Substitutions in an antibody Fv modelled against a Micromonospora aminoglycoside phosphotransferase

The starting design was an antibody Fv set against a mostly helical surface of an aminoglycoside phosphotransferase from Micromonospora, possibly a single domain of the enzyme. All structures and outcomes here were predicted by a structural model and have not been verified experimentally.

Target: MASRHWDLGVEGNLVWRYFPEGRETIARLVADSFEYGTDDDLPPQVLDQFEYYTHVVGPLVYDHLGSRPLDPDLLRRFCAFCRELLAHADAHPGPVAWEIEYHLQMYALYDLDAPKVTEALRAADPELVRIIDQRWPGMAAESTE

Starting design: VH: QVQLQQSGADLVRPGASVKLSCTASGFRFAASIIHWVKQRPEQGLEWIGRIDPFYGRTKYAPKFQDKATLTADTSSNTAYLQLSSLTSEDTAVYYCGREDFLISWGQGTTLTVSS VL: DIVMTQSQKLMSTSVGDRVSITCKASQIVNHNVAWYQQKPGQSPKPLIYLASSRATGVPDRFTGSGSGTDFTLTINNVQSDDLADYFCLQYYSPPFTFGAGTKLELK

Predicted complex (target, then binder):
């Protein structure tokens, strides 16, 4: 087995664990990142945490919801991923938690204003939808309206 | 080292279209988010939208939904803002910026729409 | 849309003073507020992001504070070079929105 692991950050590590379909993409992005120097205006890290959403979570979960039914297993994994990230943010308040919440809002939950996405999440994990509604009022689509 | 180099000033007639460019160097363009901002003296700074160059996903402010089109070309590290059906209200300085908190800004492109 | 209100349009001060520029969001934006300095003929320069983190190269006399809806940029020991416009930005929810700006001038 591999003799070392990349620390991908809190969000990256959870994306790696919950979405094995994206591991090859992550490995390629990590390899490509060594071709660039450090950006002094951003923390030094292998990848920015939002990249895991834009290159993995988005393509797997959100970009395909309008064109085909979402795999129930993928949807369950997505809900568990969101719950674990929110639990981490709640347990570790501070700048990292604020970035996690922002990334979830802007890159993972972005399409919740689409009724199909909201209906699927509500059926799969109604408690997660209640947490989302409390945390970001009005974000989840009001498809019943 | 990080640079966003914008195209030069442009003078155009009402009703025309224009395509402004923003060329990146010193960072991973395809892994970044590029934003566009309009500035007029009386109206201040207005966010136009953003693009993810890798995936091509865009988000626009509702005010600009029918005015602006954002594109990107990862082979040339260049983001584009196209403005259509130009009017005098489109006379402004246009900036590109990277990341959601706009940690880097281009130098701006002055667009003048004059009959 | 989230409105960012800078209630002071113009502030006059003297070198060495402390100045506080405020920005109020119409909705909760957590910590997703940035501050910019802009001098005539120049693009905006980032000062603060995530409400309180200084951008690289920004002097310690610039500090940001606040969370939720009420945010403050404080300039300690104002220098003549600080003559500029100052804008807040919320980057919490699209459309991202800027404050109308506060012009700082020296007496």
């Amino acid at each position: 087995m591999a003799s070392r692991h990349w620390d991908l950050g809190v969000e990256g590590n959870l994306v790696w664990r919950y979405f094995p379909e994206g591991r090859e993409t992550i490995a390629r992005l990590v390899a490509d990142s060594f071709e660039y120097g450090t950006d002094d205006d951003l923390p030094p890290q292998v990848l920015d945490q939002f990249e895991y959403y834009t290159h993995v979570v988005g393509p797997l979960v959100y970009d395909h919801l309008g064109s085909r039914p979402l795999d129930p297993d993928l949807l369950r994994r997505f809900c568990a991923f969101c719950r674990e990230l929110l639990a981490h943010a709640d347990a570790h308040p501070g700048p990292v938690a604020w970035e996690i919440e922002y990334h979830l809002q802007m890159y993972a939950l972005y399409d919740l204003d689409a009724p199909k996405v909201t209906e699927a999440l509500r059926a799969a994990d109604p408690e997660l939808v209640r947490i989302i509604d409390q945390r970001w009022p009005g974000m989840a689509a009001e498809s019943t309206e | 080292q990080v640079q966003l180099q914008q195209s030069g000033a442009d003078l155009v007639r009402p009703g025309a279209s224009v395509k402004l460019s923003c060329t990146a160097s010193g960072f991973r363009f395809a892994a970044s988010i590029i934003h566009w901002v309009k500035q007029r003296p009386e109206q201040g700074l207005e966010w136009i939208g953003r693009i993810d160059p890798f995936y091509g996903r865009t988000k626009y402010a509702p005010k600009f939904q029918d005015k602006a089109t954002l594109t990107a070309d990862t082979s040339s590290n260049t983001a584009y803002l196209q403005l259509s059906s130009l009017t005098s209200e489109d006379t402004a300085v246009y900036y590109c910026g990277r990341e959601d908190f706009l940690i880097s800004w281009g130098q701006g492109t002055t667009l003048t729409v004059s009959s | 849309d989230i409105v960012m209100t800078q209630s002071q349009k113009l502030m006059s001060t003297s070198v060495g003073d402390r100045v506080s520029i405020t920005c109020k969001a119409s909705q909760i934006v957590n910590h997703n507020v940035a501050w910019y300095q802009q001098k005539p003929g120049q693009s905006p320069k980032p000062l603060i992001y995530l409400a309180s983190s200084r951008a690289t190269g920004v002097p310690d006399r610039f500090t940001g504070s606040g969370s939720g809806t009420d945010f403050t940029l404080t300039i300690n020991n104002v220098q003549s070079d600080d003559l500029a416009d100052y804008f807040c930005l919320q980057y919490y929810s699209p459309p991202f929105t800027f404050g109308a700006g506060t012009k700082l001038e020296l007496k």

The prefixes H: and L: mark the binder's heavy and light chains, and unprefixed residues belong to the target. Numbering runs sequentially along each chain, without an antibody scheme.

At the start, the light chain lay along the target's helical stretch from Pro95 to Met106 and reached Trp136 in a loop. CDR-H2 met His55, Pro59, Tyr107 and Tyr110, while H:Arg28 in CDR-H1 formed a salt bridge with Glu51. In CDR-H3, H:Asp100 hydrogen-bonded to Tyr102 and Tyr107, and H:Glu99 sat near Asp48.

With H:E99D in place, the target was predicted to be engaged better than by the starting design. The glutamate had held its negative charge close to Asp48. The shorter aspartate instead lay against Tyr102 and hydrogen-bonded to it and Tyr107, while neighbouring H:Arg98 gained a salt bridge with Asp48. Trading repulsion for attraction probably explained the gain, and this variant became the running best.

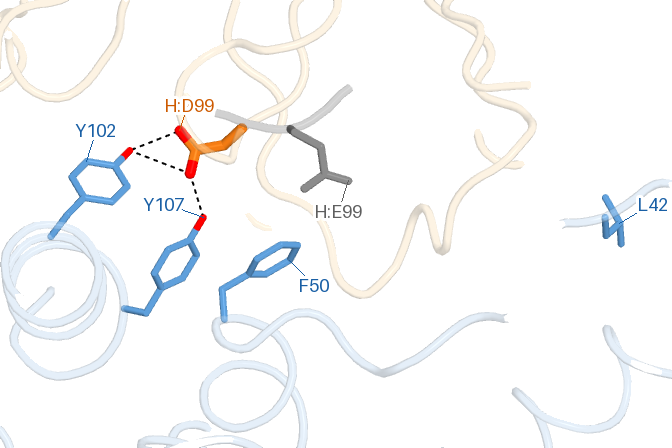
H:E99D with Phe50, Tyr102 and Tyr107, showing the old side chain in gray, the new one in orange and target residues in blue. These views use one predicted model apiece and draw its polar contacts as dashes; the text follows the consensus of the predictions, so the two can differ.

In a word, the prediction for H:D52A was worse. The CDR-H2 aspartate had made no steady contact, and alanine added one with Tyr110. However, H:Arg57 left Tyr62, and H:Asp100 displaced H:Asp99 at Tyr102. These indirect shifts may have outweighed the small new contact.

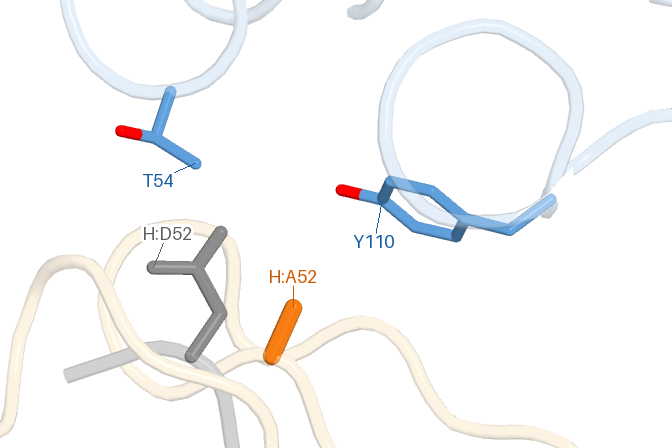
H:D52A with target Thr54 and Tyr110.

The H:R50K variant was predicted to bind the target less well. In CDR-H2, the arginine had rested against Met106 and Tyr110, whereas lysine only grazed Met106. H:Asp99 also lost its hydrogen bonds to both tyrosines. Since the charge was unchanged, arginine's reach and broad, flat guanidinium group were probably what suited this site.

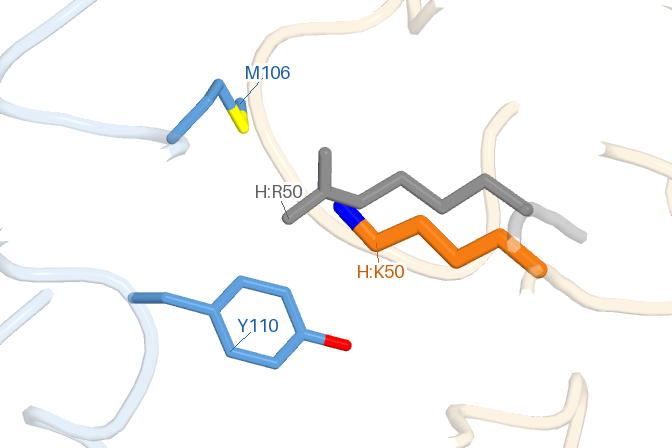
H:R50K with target Met106 and Tyr110.

Set against the target, variant H:D100Y showed a loss in computed affinity. By then the aspartate lay against Phe50. Tyrosine met Tyr102 and His103 instead, and adjacent H:Phe101 lost contact with Glu99. The added ring may have disturbed the fit of CDR-H3.

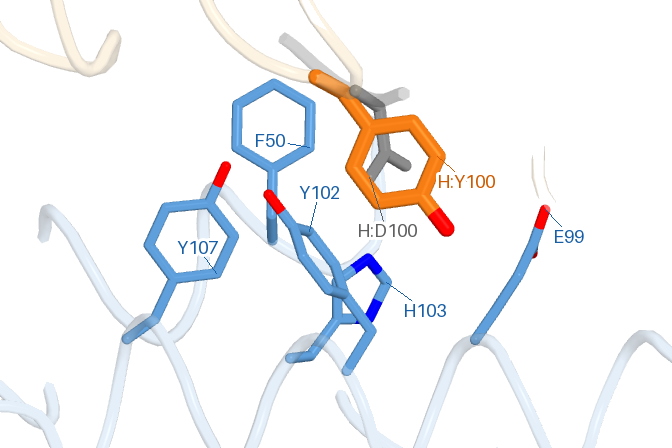
H:D100Y with target Phe50, Glu99, Tyr102 and His103.

With L:F96P in place, modelled engagement was far worse than for the running best. The CDR-L3 phenylalanine had covered Met106, a good hydrophobic partner for an aromatic ring, and proline made no lasting contact. H:Ala31, H:Tyr55 and H:Arg57 lost contacts too, suggesting that the missing ring or the constrained backbone had unsettled the wider interface.

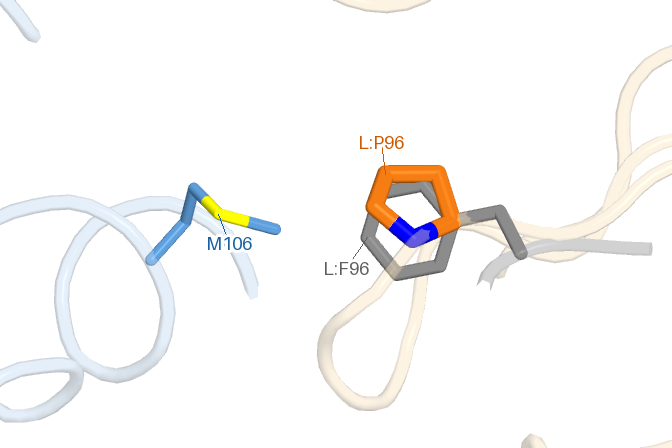
L:F96P with target Met106.

The one-word forecast for L:Y92F was better. This CDR-L3 tyrosine had leaned on Trp136 and hydrogen-bonded to the backbone of Arg135, with its own backbone bonded to Gln105. Phenylalanine gave up the Arg135 bond but kept the other interactions, and L:Pro94 gained contact with Met106. The hydroxyl was apparently dispensable, perhaps because its bond did not repay the cost of shedding water. The substitution joined H:E99D in the running best.

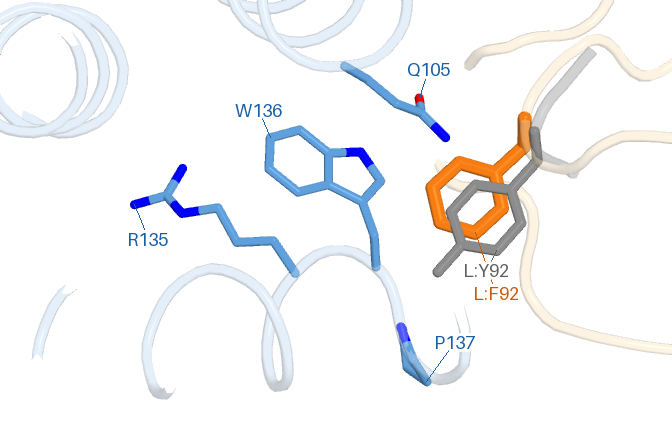
L:Y92F with target Gln105, Arg135 and Trp136.

The H:F101V variant was expected to bind more weakly. The CDR-H3 phenylalanine had spanned Glu99 and Tyr102, and valine held on to neither. The salt bridge from H:Arg98 to Asp48 and the bond from H:Asp99 to Tyr102 also disappeared. Valine was probably too short to brace the loop against this helix.

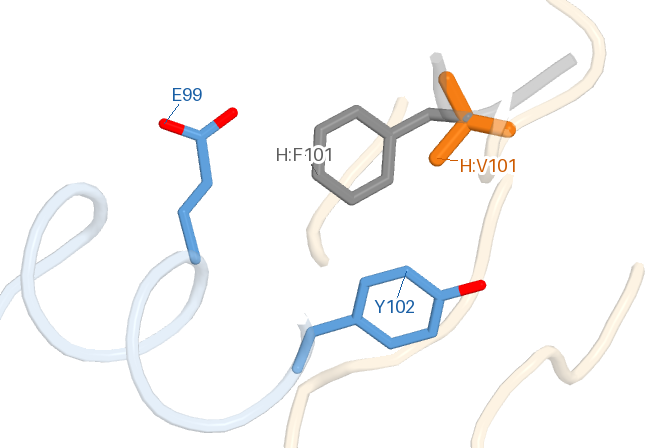
H:F101V with target Glu99 and Tyr102.

For variant H:R57Y, the model gave a large loss in affinity. The CDR-H2 arginine had touched Tyr62 and Tyr110, hydrogen-bonded to Tyr62 and formed a salt bridge with Asp111. Tyrosine kept the contact with both rings but neither polar interaction, and hydrogen bonds from H:Arg28, H:Ala31 and H:Asp99 were lost as well. Aromatic contact seemed a poor replacement for positive charge near Asp111.

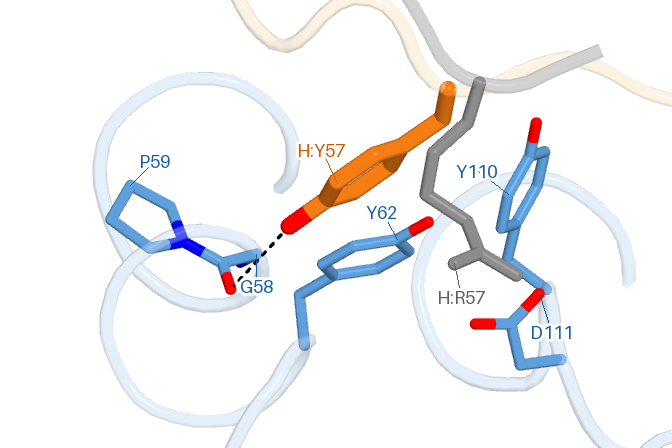
H:R57Y with target Tyr62, Tyr110 and Asp111.

With H:D52K in place, the target was predicted to be held better than by the running best. Aspartate had only brushed Tyr110, but lysine formed a salt bridge with Asp111 and a hydrogen bond to the Met106 backbone. H:Arg50 gave up its own bond to that backbone and also paired with Asp111, while H:Ala31 and H:Phe54 gained contact with Thr54. Because alanine had fared worse here, the benefit likely came from lysine's reach and positive charge rather than merely from removing an acid. The running best now carried H:E99D + L:Y92F + H:D52K.

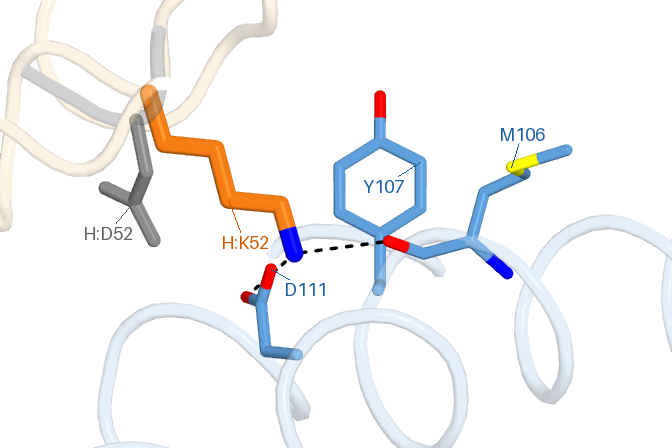
H:D52K with target Met106 and Asp111.

Put briefly, the prediction for L:F92W was much worse. Phenylalanine had nestled against Trp136 and Pro137 while keeping the backbone bond to Gln105. Tryptophan made no stable contact, and L:Pro94 lost Met106 and H:Arg50 lost Tyr110. A site that had accepted tyrosine and preferred phenylalanine seemed unable to fit the larger indole.

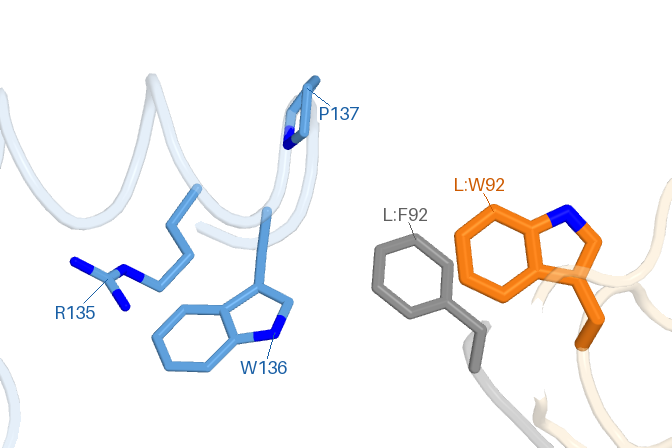
L:F92W with target Trp136 and Pro137.

The H:A31K variant was computed to bind far less well. In CDR-H1, alanine had fitted against Glu51, Thr54 and His55, with a backbone hydrogen bond to Thr54. The Fv now took a different pose, in which lysine met Tyr62 and Tyr110 and formed salt bridges with Asp63 and Asp111. The original site probably lacked room for a long side chain, and the new salt bridges did not make up for leaving it.

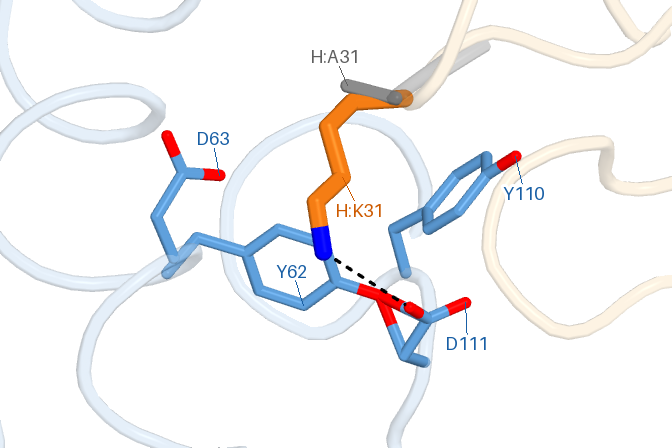
H:A31K with target Tyr62, Asp63, Tyr110 and Asp111, the old binder laid onto the new pose.

Variant H:R57K showed essentially no change in predicted affinity. In this background, the arginine's only steady partner was Tyr62. Lysine kept that contact and also touched Asp111, so either long, positive side chain seemed to serve. The running best kept arginine.

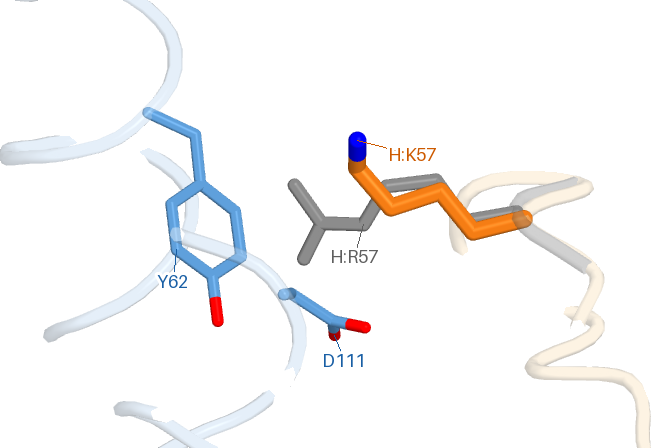
H:R57K with target Tyr62 and Asp111.

With L:Y91W in place, modelled engagement fell below that of the running best. Both rings lay against Tyr102, so the direct contact did not explain the difference. Nearby L:Pro94 lost Met106, hinting that the extra bulk had shifted CDR-L3.

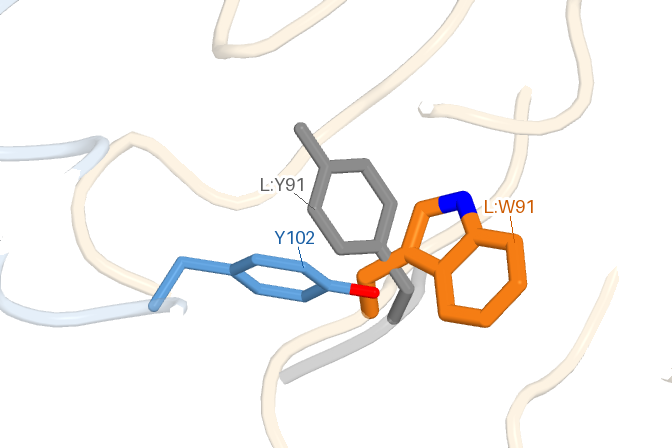
L:Y91W with target Tyr102.

In a word, the prediction for H:R57Y, now made alongside H:Lys52, was worse. Arginine and tyrosine both touched Tyr62, and the only contact lost was the distant one between L:Leu50 and Pro95, which explained little. The penalty was smaller than before, possibly because H:Lys52 and H:Arg50 now paired with Asp111. Lysine's success in matching arginine suggested that charge or flexibility still mattered here.

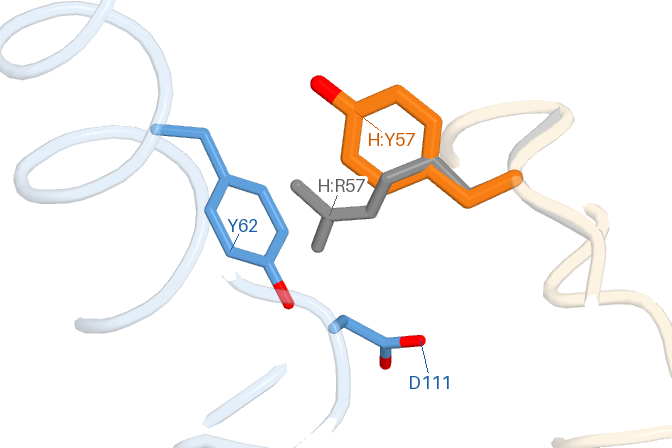
H:R57Y with target Tyr62 and Asp111.

The best design overall was H:D52K + H:E99D + L:Y92F. It was predicted to bind far better than the start, and its interface was modelled with confidence.

Final design: VH: QVQLQQSGADLVRPGASVKLSCTASGFRFAASIIHWVKQRPEQGLEWIGRIKPFYGRTKYAPKFQDKATLTADTSSNTAYLQLSSLTSEDTAVYYCGRDDFLISWGQGTTLTVSS VL: DIVMTQSQKLMSTSVGDRVSITCKASQIVNHNVAWYQQKPGQSPKPLIYLASSRATGVPDRFTGSGSGTDFTLTINNVQSDDLADYFCLQYFSPPFTFGAGTKLELK

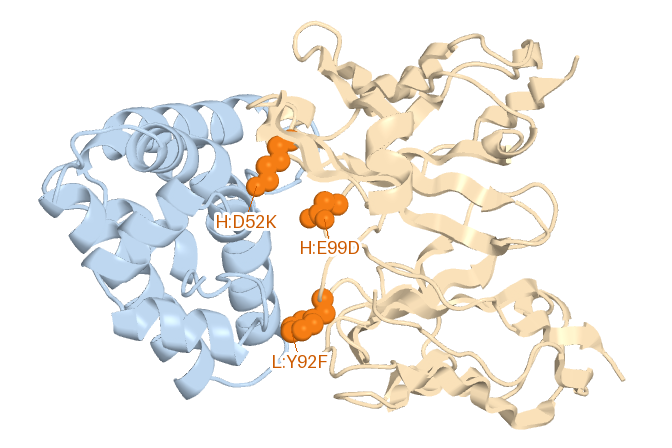
The final complex, with the target in pale blue, the binder in pale orange and the side chains that differ from the start as orange spheres.

Against this target, the predictions favored positive charge in CDR-H2 facing Asp111: lysine at H:52, arginine at H:50, and either at H:57 beside Tyr62. They favored a short acid at H:99, bonding to Tyr102 and Tyr107 and leaving Asp48 to H:Arg98. Single aromatic rings suited the other main contacts, with H:Phe101 and L:Tyr91 on Tyr102, L:Phe96 on Met106, and L:Phe92 against Trp136 and Pro137. A small residue at H:31 fitted beside Thr54 and His55. The predictions argued against an acid reaching toward Asp48, removing the rings at H:101 or L:96, tryptophan at L:91 or L:92, tyrosine at H:57 or H:100, alanine at H:52, and lysine at H:31 or H:50.